The target is a DUF3168 domain-containing protein from Streptomyces.

Target sequence: MSTQAFAAKAALRDMIKALPALAGYQVTWGYPMRNPERRWVFVGEVQWPDSQWVTNRSRDEVFEVSVIVNCQLSAGTAEEVESELQRMAAGIEDGMKAAPTLGIQSVVTSDFIPKKLSSFPSDQVYEGQFEAVVRVKARL

Starting minibinder: MKKELFIRLMEEKIKKYASEENREVLIKMIDVYVDGNGEEALKRLFSKDISLFAMFRRFKEDVMREL

Computed backbone of the complex, before any changes:
């Protein structure tokens, strides 16, 4: 059995990297463990929220790819950080609407689903995360 | 010696900046980080809650600059 999860993650990372709204920002596979930039996005964990599918020679697969948007602003406020996170996430959502198959033949559609917006202060920056999933429907 | 200072400074950052809801979990992670496999503790926190991971990492970086 094969899955489209790795292909979807790669296509998603590349699409996000190419978005004009996010030009020049750090976009990675997984959390950037070294030298995270002030604005970054990563594609992360894959989950299959419905563990049920009919086993046959042709099957549909549904999975969710975690997409995390992070922003840190020097001398920023919660409102400024969260506003920037929303702008970045909106860019990703717009990119998904423009190319819902991710350019993958087996992908029927994909949806950007917001999950959580949070922020916190620290000594030098105000930092926050916009957590979302991209729900992908593929026909194997 | 620096271990005790690290713990104290981490607790100070957590009390200062983290919401009451998050404080207990973050304080527990200090002990796991210091007494065990620090990188493994961070990976476990990362897998369960991205925002908590980000908080712990940010406070740790701030503390390391003070040490």
């Amino acid at each position: 059995m094969s899955t489209q999860a790795f292909a979807a993650k790669a296509a998603l990372r590349d699409m996000i990297k190419a978005l004009p709204a996010l030009a020049g920002y750090q976009v990675t596979w997984g959390y950037p463990m070294r030298n995270p930039e002030r604005r970054w996005v990563f594609v992360g964990e894959v989950q299959w929220p419905d563990s049920q599918w009919v086993t046959n020679r042709s099957r549909d697969e549904v999975f969710e790819v975690s997409v995390i948007v992070n922003c840190q602003l020097s001398a920023g406020t919660a409102e400024e950080v969260e506003s920037e996170l929303q702008r970045m996430a909106a860019g990703i959502e717009d990119g998904m609407k423009a190319a819902p198959t991710l350019g993958i033949q087996s992908v029927v559609t994909s949806d950007f689903i917001p999950k959580k917006l949070s922020s916190f202060p620290s000594d030098q920056v105000y930092e926050g995360q916009f957590e979302a999933v991209v729900r992908v429907k593929a026909r194997l | 010696m620096k271990k005790e200072l690290f713990i104290r400074l981490m607790e100070e950052k957590i009390k200062k900046y983290a919401s009451e809801e998050n404080r207990e979990v973050l304080i527990k992670m200090i002990d796991v980080y210091v007494d065990g496999n620090g990188e493994e503790a961070l990976k476990r926190l990362f897998s369960k809650d991205i925002s908590l991971f980000a908080m712990f990492r940010r406070f740790k970086e701030d503390v390391m600059r003070e040490l």

All structures and binding effects here are computed, not measured.

Q: In the starting design, our first template, binder F46 and F53 touch target Y31, and F46 also meets target F42. Binder F59 rests on target F120 and S122, and binder D62 hydrogen-bonds to the backbone of target D123. What is the expected effect of F46Y+F53L+F59Y+D62F?

A: It is expected to diminish binding greatly. Binder Y46 has no stable contact, Y59 leaves target F120, and F62 trades the backbone bond for packing. Any of these losses may contribute.

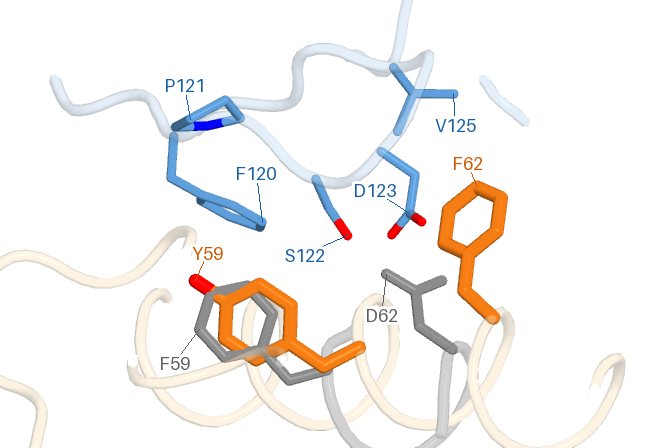
D62F and F59Y near target F120, S122 and D123, with old side chains gray, new ones orange and target residues blue. Here and below, any dashes link polar atoms that lie close in one sampled model; a bond that most other predictions lack is treated as absent in the text.

Q: Binder Y17, in helix 1, lies against target loop residues P121 to D123 and hydrogen-bonds to D123. Does Y17N favour binding or disfavour it?

A: It strongly disfavours predicted binding. Asparagine touches only target P121 and is probably too short to span the loop.

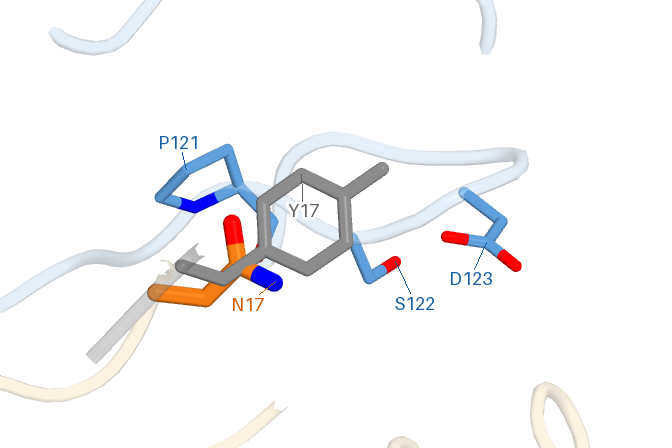
Y17N beside target P121, S122 and D123.

Q: Binder E66, in helix 4, sits near the like charge of target D123. Is E66Q a good idea or a bad one?

A: Neither, really; modelled binding holds steady. Neutral glutamine only grazes target D123, which suggests that the repulsion costs little.

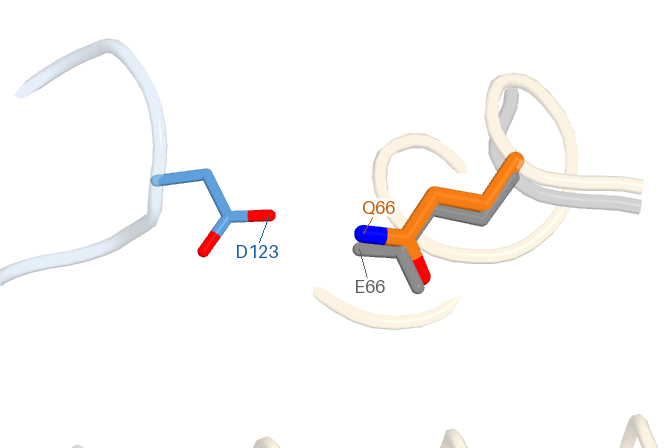
E66Q beside target D123.

Q: Binder K43, in helix 3, has no lasting target contact. Does K43Y qualify as an improvement?

A: It qualifies; predicted binding goes up, and this mutant becomes the template. Tyrosine settles against target Y31 and M33, whose nonpolar surfaces likely suit a ring better than a charged chain. Binder E40 and I50 also gain contacts, while F46 and A54 lose some.

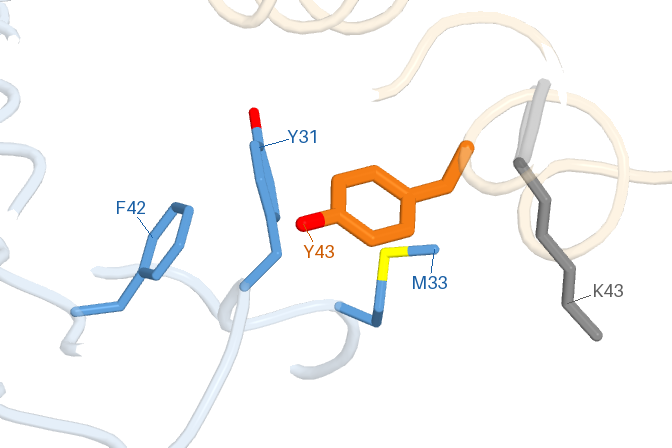
K43Y with target Y31, M33 and F42.

Q: Binder E12, in helix 1, does not engage the target. What should we expect from E12K?

A: It is expected to have no real effect. Lysine finds no partner either, so the charge reversal is probably too remote to matter.

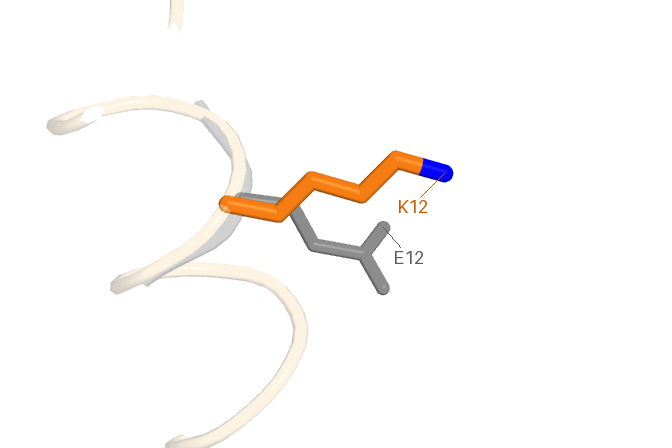
E12K, with no target residue near enough to draw.

Q: Binder E40, F53 and R57 touch target M33, and the latter two also meet target Y31. R57 hydrogen-bonds to the target backbone at P32 and M33, while binder E66 lies near target D123. Does E40D+F53Y+R57E+E66I favour binding?

A: The prediction disfavours it. Binder D40 and I66 are disengaged, Y53 keeps only target Y31, and E57 loses the backbone bonds. Glutamate cannot donate hydrogen bonds to carbonyls, a plausible cause that this mutant does not isolate.

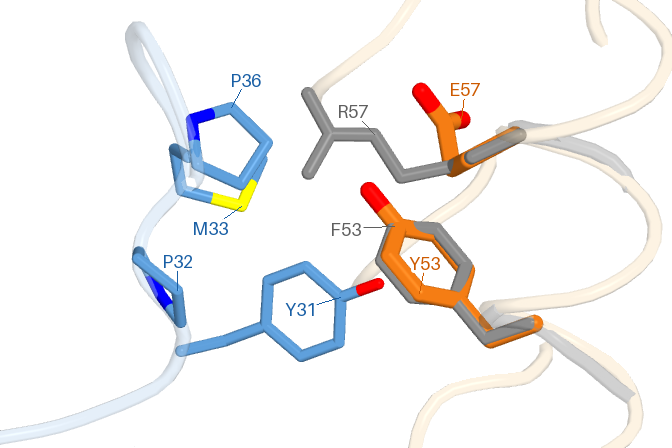
R57E and F53Y near target Y31, P32 and M33.

Q: Binder M1, K2 and L52 have no stable contacts, and A54, in helix 4, only brushes target Y31, F120 and nearby residues. Is M1S+K2R+L52E+A54I a good idea or a bad one?

A: A good idea; computed affinity rises, and all four mutations join the template. Binder I54 packs against target Y31, W40, F120 and Q129, though binder D49 loses its salt bridge to target K116. The other new residues remain disengaged, so better filling by isoleucine is the likeliest explanation, although unproven.

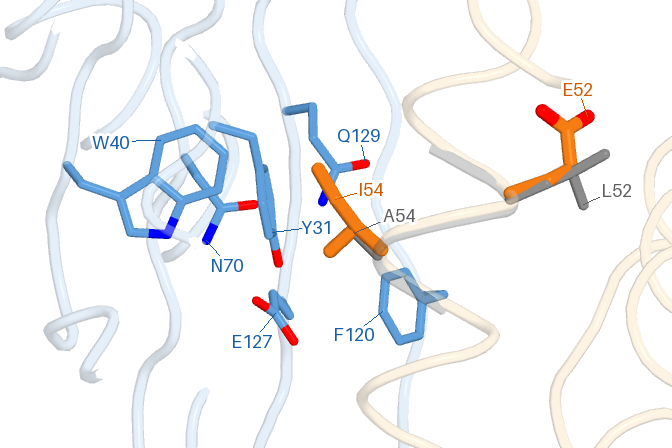
A54I and L52E, with target Y31, W40, F120 and Q129.

Q: Binder R58, in helix 4, forms a salt bridge with target E127, hydrogen-bonds to Q72 and lies across F120, S122 and V125. Does R58Y count as an improvement?

A: It doesn't; predicted binding falls sharply. Tyrosine hydrogen-bonds to target Q72 and E127, but neutral bonds apparently cannot replace the charge pair.

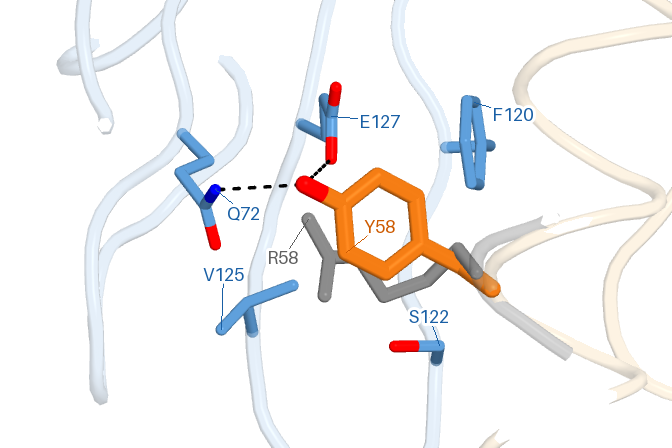
R58Y among target Q72, F120 and E127.

Q: Binder E40 touches target M33, binder I54 and M55 share target F120, and binder R58 pairs with target E127. What is the expected effect of E40N+I54V+M55L+R58N?

A: It is expected to diminish binding severely. No reliable bound arrangement emerges, so contacts cannot explain the result. Losing the arginine's charge and shrinking binder I54 are both suspects.

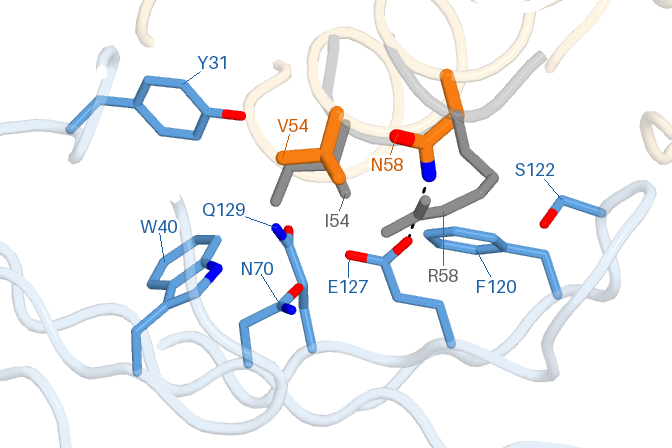
I54V and R58N near target Y31, W40, F120 and E127.

Q: Binder Y43 covers target Y31, M33 and F42. Binder S51 and D62 hydrogen-bond to target K116 and D123 respectively, and binder R65 leans on target Q124. Does Y43F+S51D+D62H+R65Q favour binding or disfavour it?

A: It heavily disfavours modelled binding. The mutant cannot be placed on the target with confidence, leaving the responsible mutations unknown.

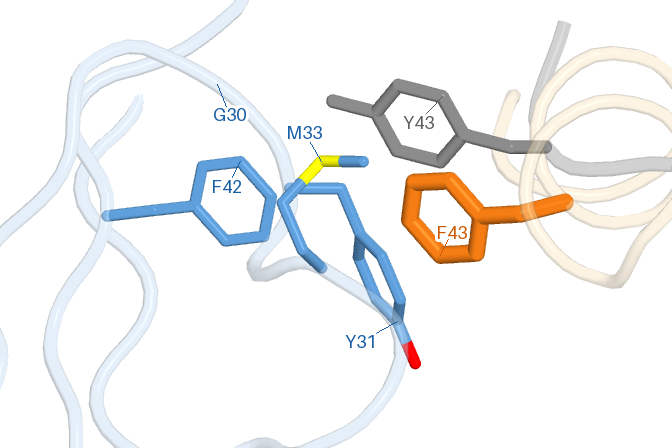
Y43F with target Y31, M33 and F42.

Q: Binder E66 still neighbours target D123. Is E66D good or bad for binding?

A: Neither; predicted binding stays about level. The shorter acid remains near the like charge, and this position seems to contribute little.

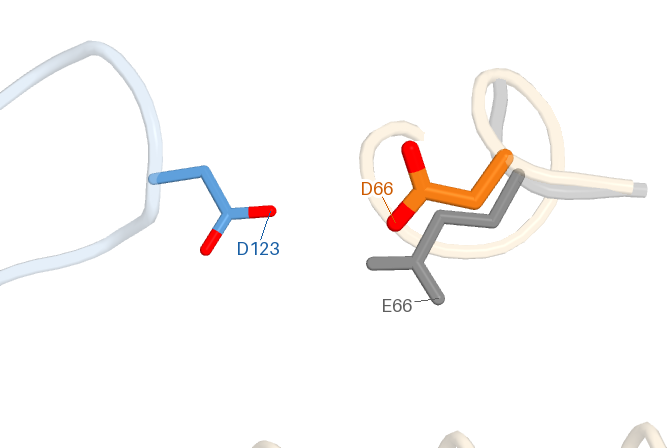
E66D beside target D123.

Q: Binder E40 meets target M33, and binder K48 skims target E45 and Q47. Binder S51 bonds to target K116, while binder F53 rests on target Y31 and M33. Does E40I+K48S+S51A+F53I qualify as an improvement?

A: It doesn't; computed binding goes down. Binder I40 and S48 hold no contact, A51 lacks the bonding hydroxyl, and I53 scarcely reaches target Y31. Several small losses may add up.

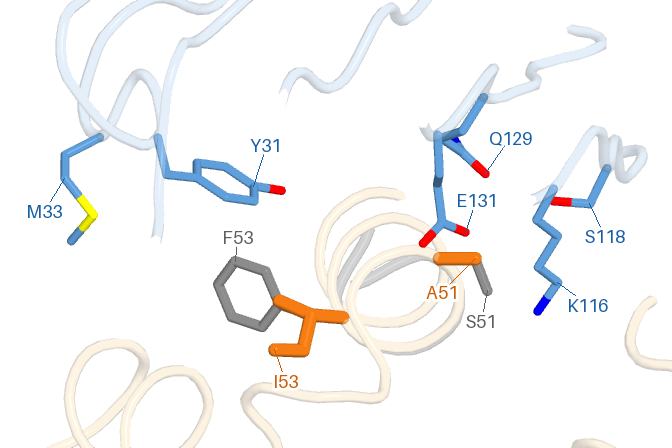
S51A and F53I near target Y31, M33 and K116.

Q: Binder K13 and R58 form salt bridges with target D123 and E127 respectively. Binder I50 sits on target F42, I68 and E131, and binder R65 on target Q124. What should K13E+I50V+R58A+R65L do?

A: It is expected to weaken binding greatly, and it yields no dependable structure of the complex. Removing both positive charges is a plausible cause, though there are no contacts to confirm it.

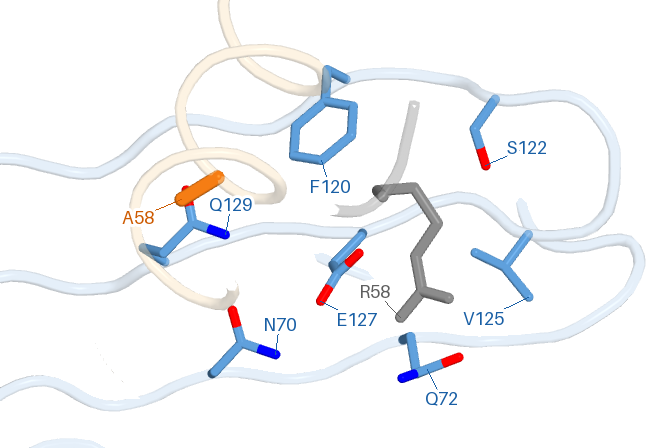
R58A laid onto the template's pose, near target Q72, F120 and E127.

Q: Binder F59, in helix 4, presses against target F120 and S122. Does F59N favour binding or disfavour it?

A: The prediction strongly disfavours it. Asparagine holds no contact, and binder I54 also slips off target F120. That aromatic ring probably needs substantial nonpolar cover.

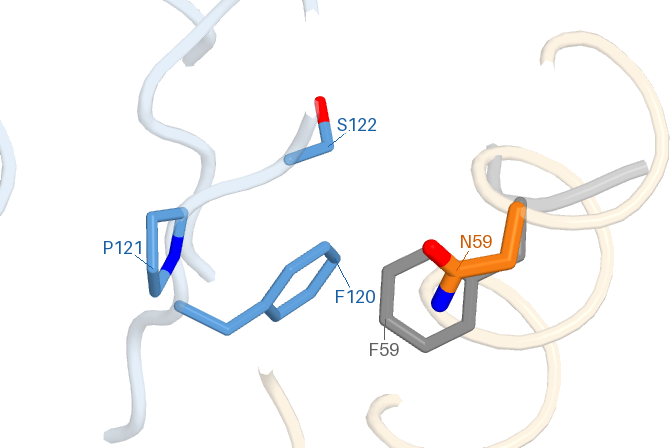
F59N beside target F120, P121 and S122.

Q: Binder I50, in helix 4, contacts the target's strands at F42, I68 and E131. Is I50N a good idea or a bad one?

A: A bad idea; modelled binding drops steeply. Asparagine merely grazes target E131, and binder packing around target Y31 and M33 loosens. A polar amide seems poorly suited to this largely hydrophobic patch, despite its similar size.

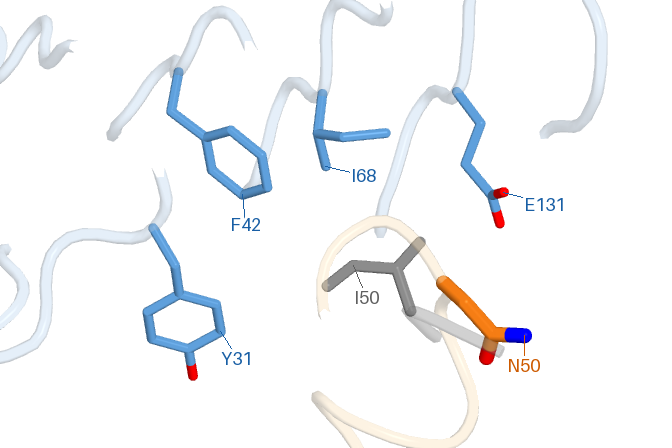
I50N with target F42, I68 and E131.

Q: Binder R58 combines packing with bonds to target Q72 and E127. Does R58F make the cut?

A: It doesn't; predicted binding is far weaker. Phenylalanine packs widely, including against target Q72, F120 and E127, but forms neither polar bond. Together with the tyrosine mutant, this suggests that bulk cannot substitute for positive charge.

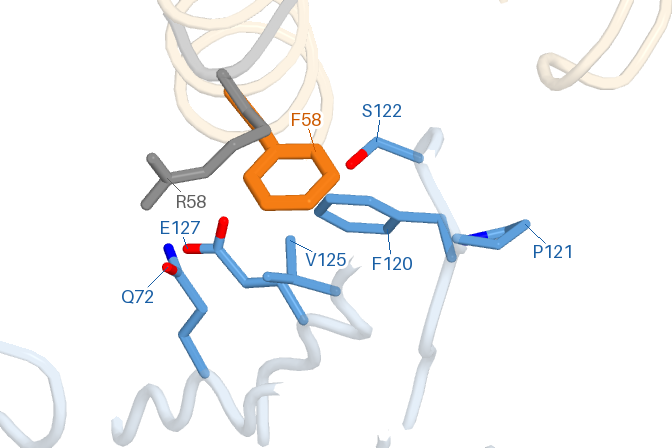
R58F among target Q72, F120, V125 and E127.

Q: Binder Y17 still lines target P121 to D123 and bonds to D123. What is the expected effect of Y17Q?

A: It is expected to diminish binding. Glutamine keeps the hydrogen bond and touches target P121 and S122, but no longer packs against D123. Its reach may explain a milder loss than asparagine's, although the templates differ.

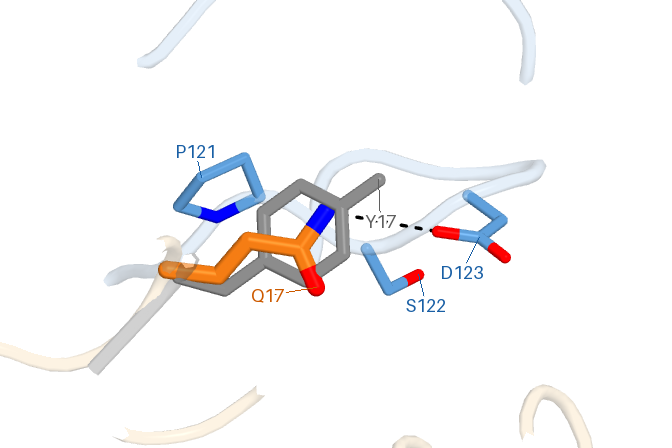
Y17Q beside target P121, S122 and D123.

Q: Binder D62, in helix 4, bonds to the backbone of target D123 despite their like charges. Does D62N favour binding or disfavour it?

A: It sharply disfavours computed binding. Asparagine hydrogen-bonds to target S122 and D123, so its own contacts do not readily explain the drop. Binder R58 loses its bond to target Q72, hinting that aspartate's backbone bond helps position the helix.

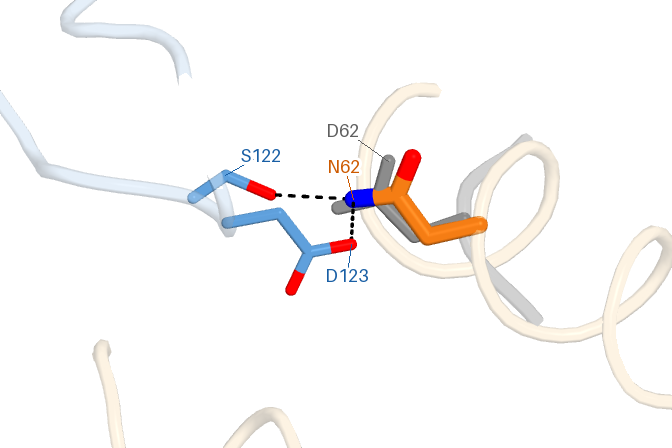
D62N beside target S122 and D123.

Q: Binder E20, in helix 2, has no stable contact, while Y43 covers target Y31, M33 and F42. Binder S51 bonds to target K116, and binder F59 meets target F120 and S122. Is E20P+Y43L+S51T+F59R a good idea or a bad one?

A: A bad idea; predicted binding plunges, and the binder's placement is too uncertain to read contacts. Proline may disturb the helix, and losing two aromatic rings may weaken packing.

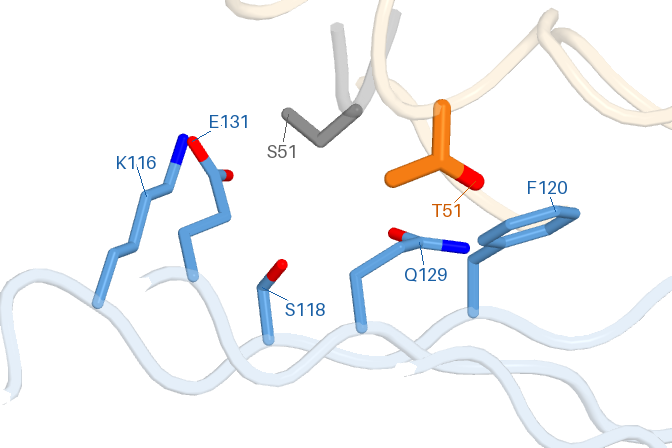
S51T laid onto the template's pose, near target K116, S118 and Q129.

The best design carries M1S+K2R+K43Y+L52E+A54I and is predicted to bind far better than the start.

Final sequence: SRKELFIRLMEEKIKKYASEENREVLIKMIDVYVDGNGEEALYRLFSKDISEFIMFRRFKEDVMREL

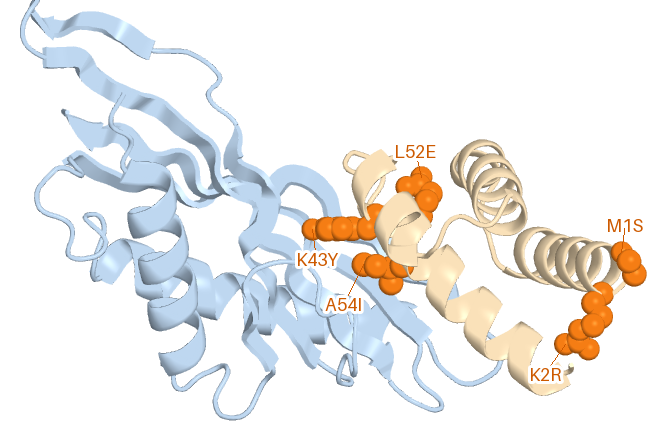
The final complex, with the target pale blue, the binder pale orange and mutated side chains as orange spheres.

The predictions favour nonpolar cover over target Y31, M33, W40, F42, I68 and F120. On the binder, that means tyrosine at 43, isoleucine at 50, phenylalanine at 59 and, on evidence from combined mutations, isoleucine at 54 and phenylalanine at 53.

They also favour specific polar partners: binder R58 for target E127 and Q72, binder Y17 and D62 for the target loop around D123, and probably binder R57 for the target backbone at M33. Binder positions 12 and 66 tolerate the mutations tried. The changes to avoid are polar amides at 50 or 59, shorter side chains at 17, uncharged residues at 58, and replacing D62 merely because it lies near another acid.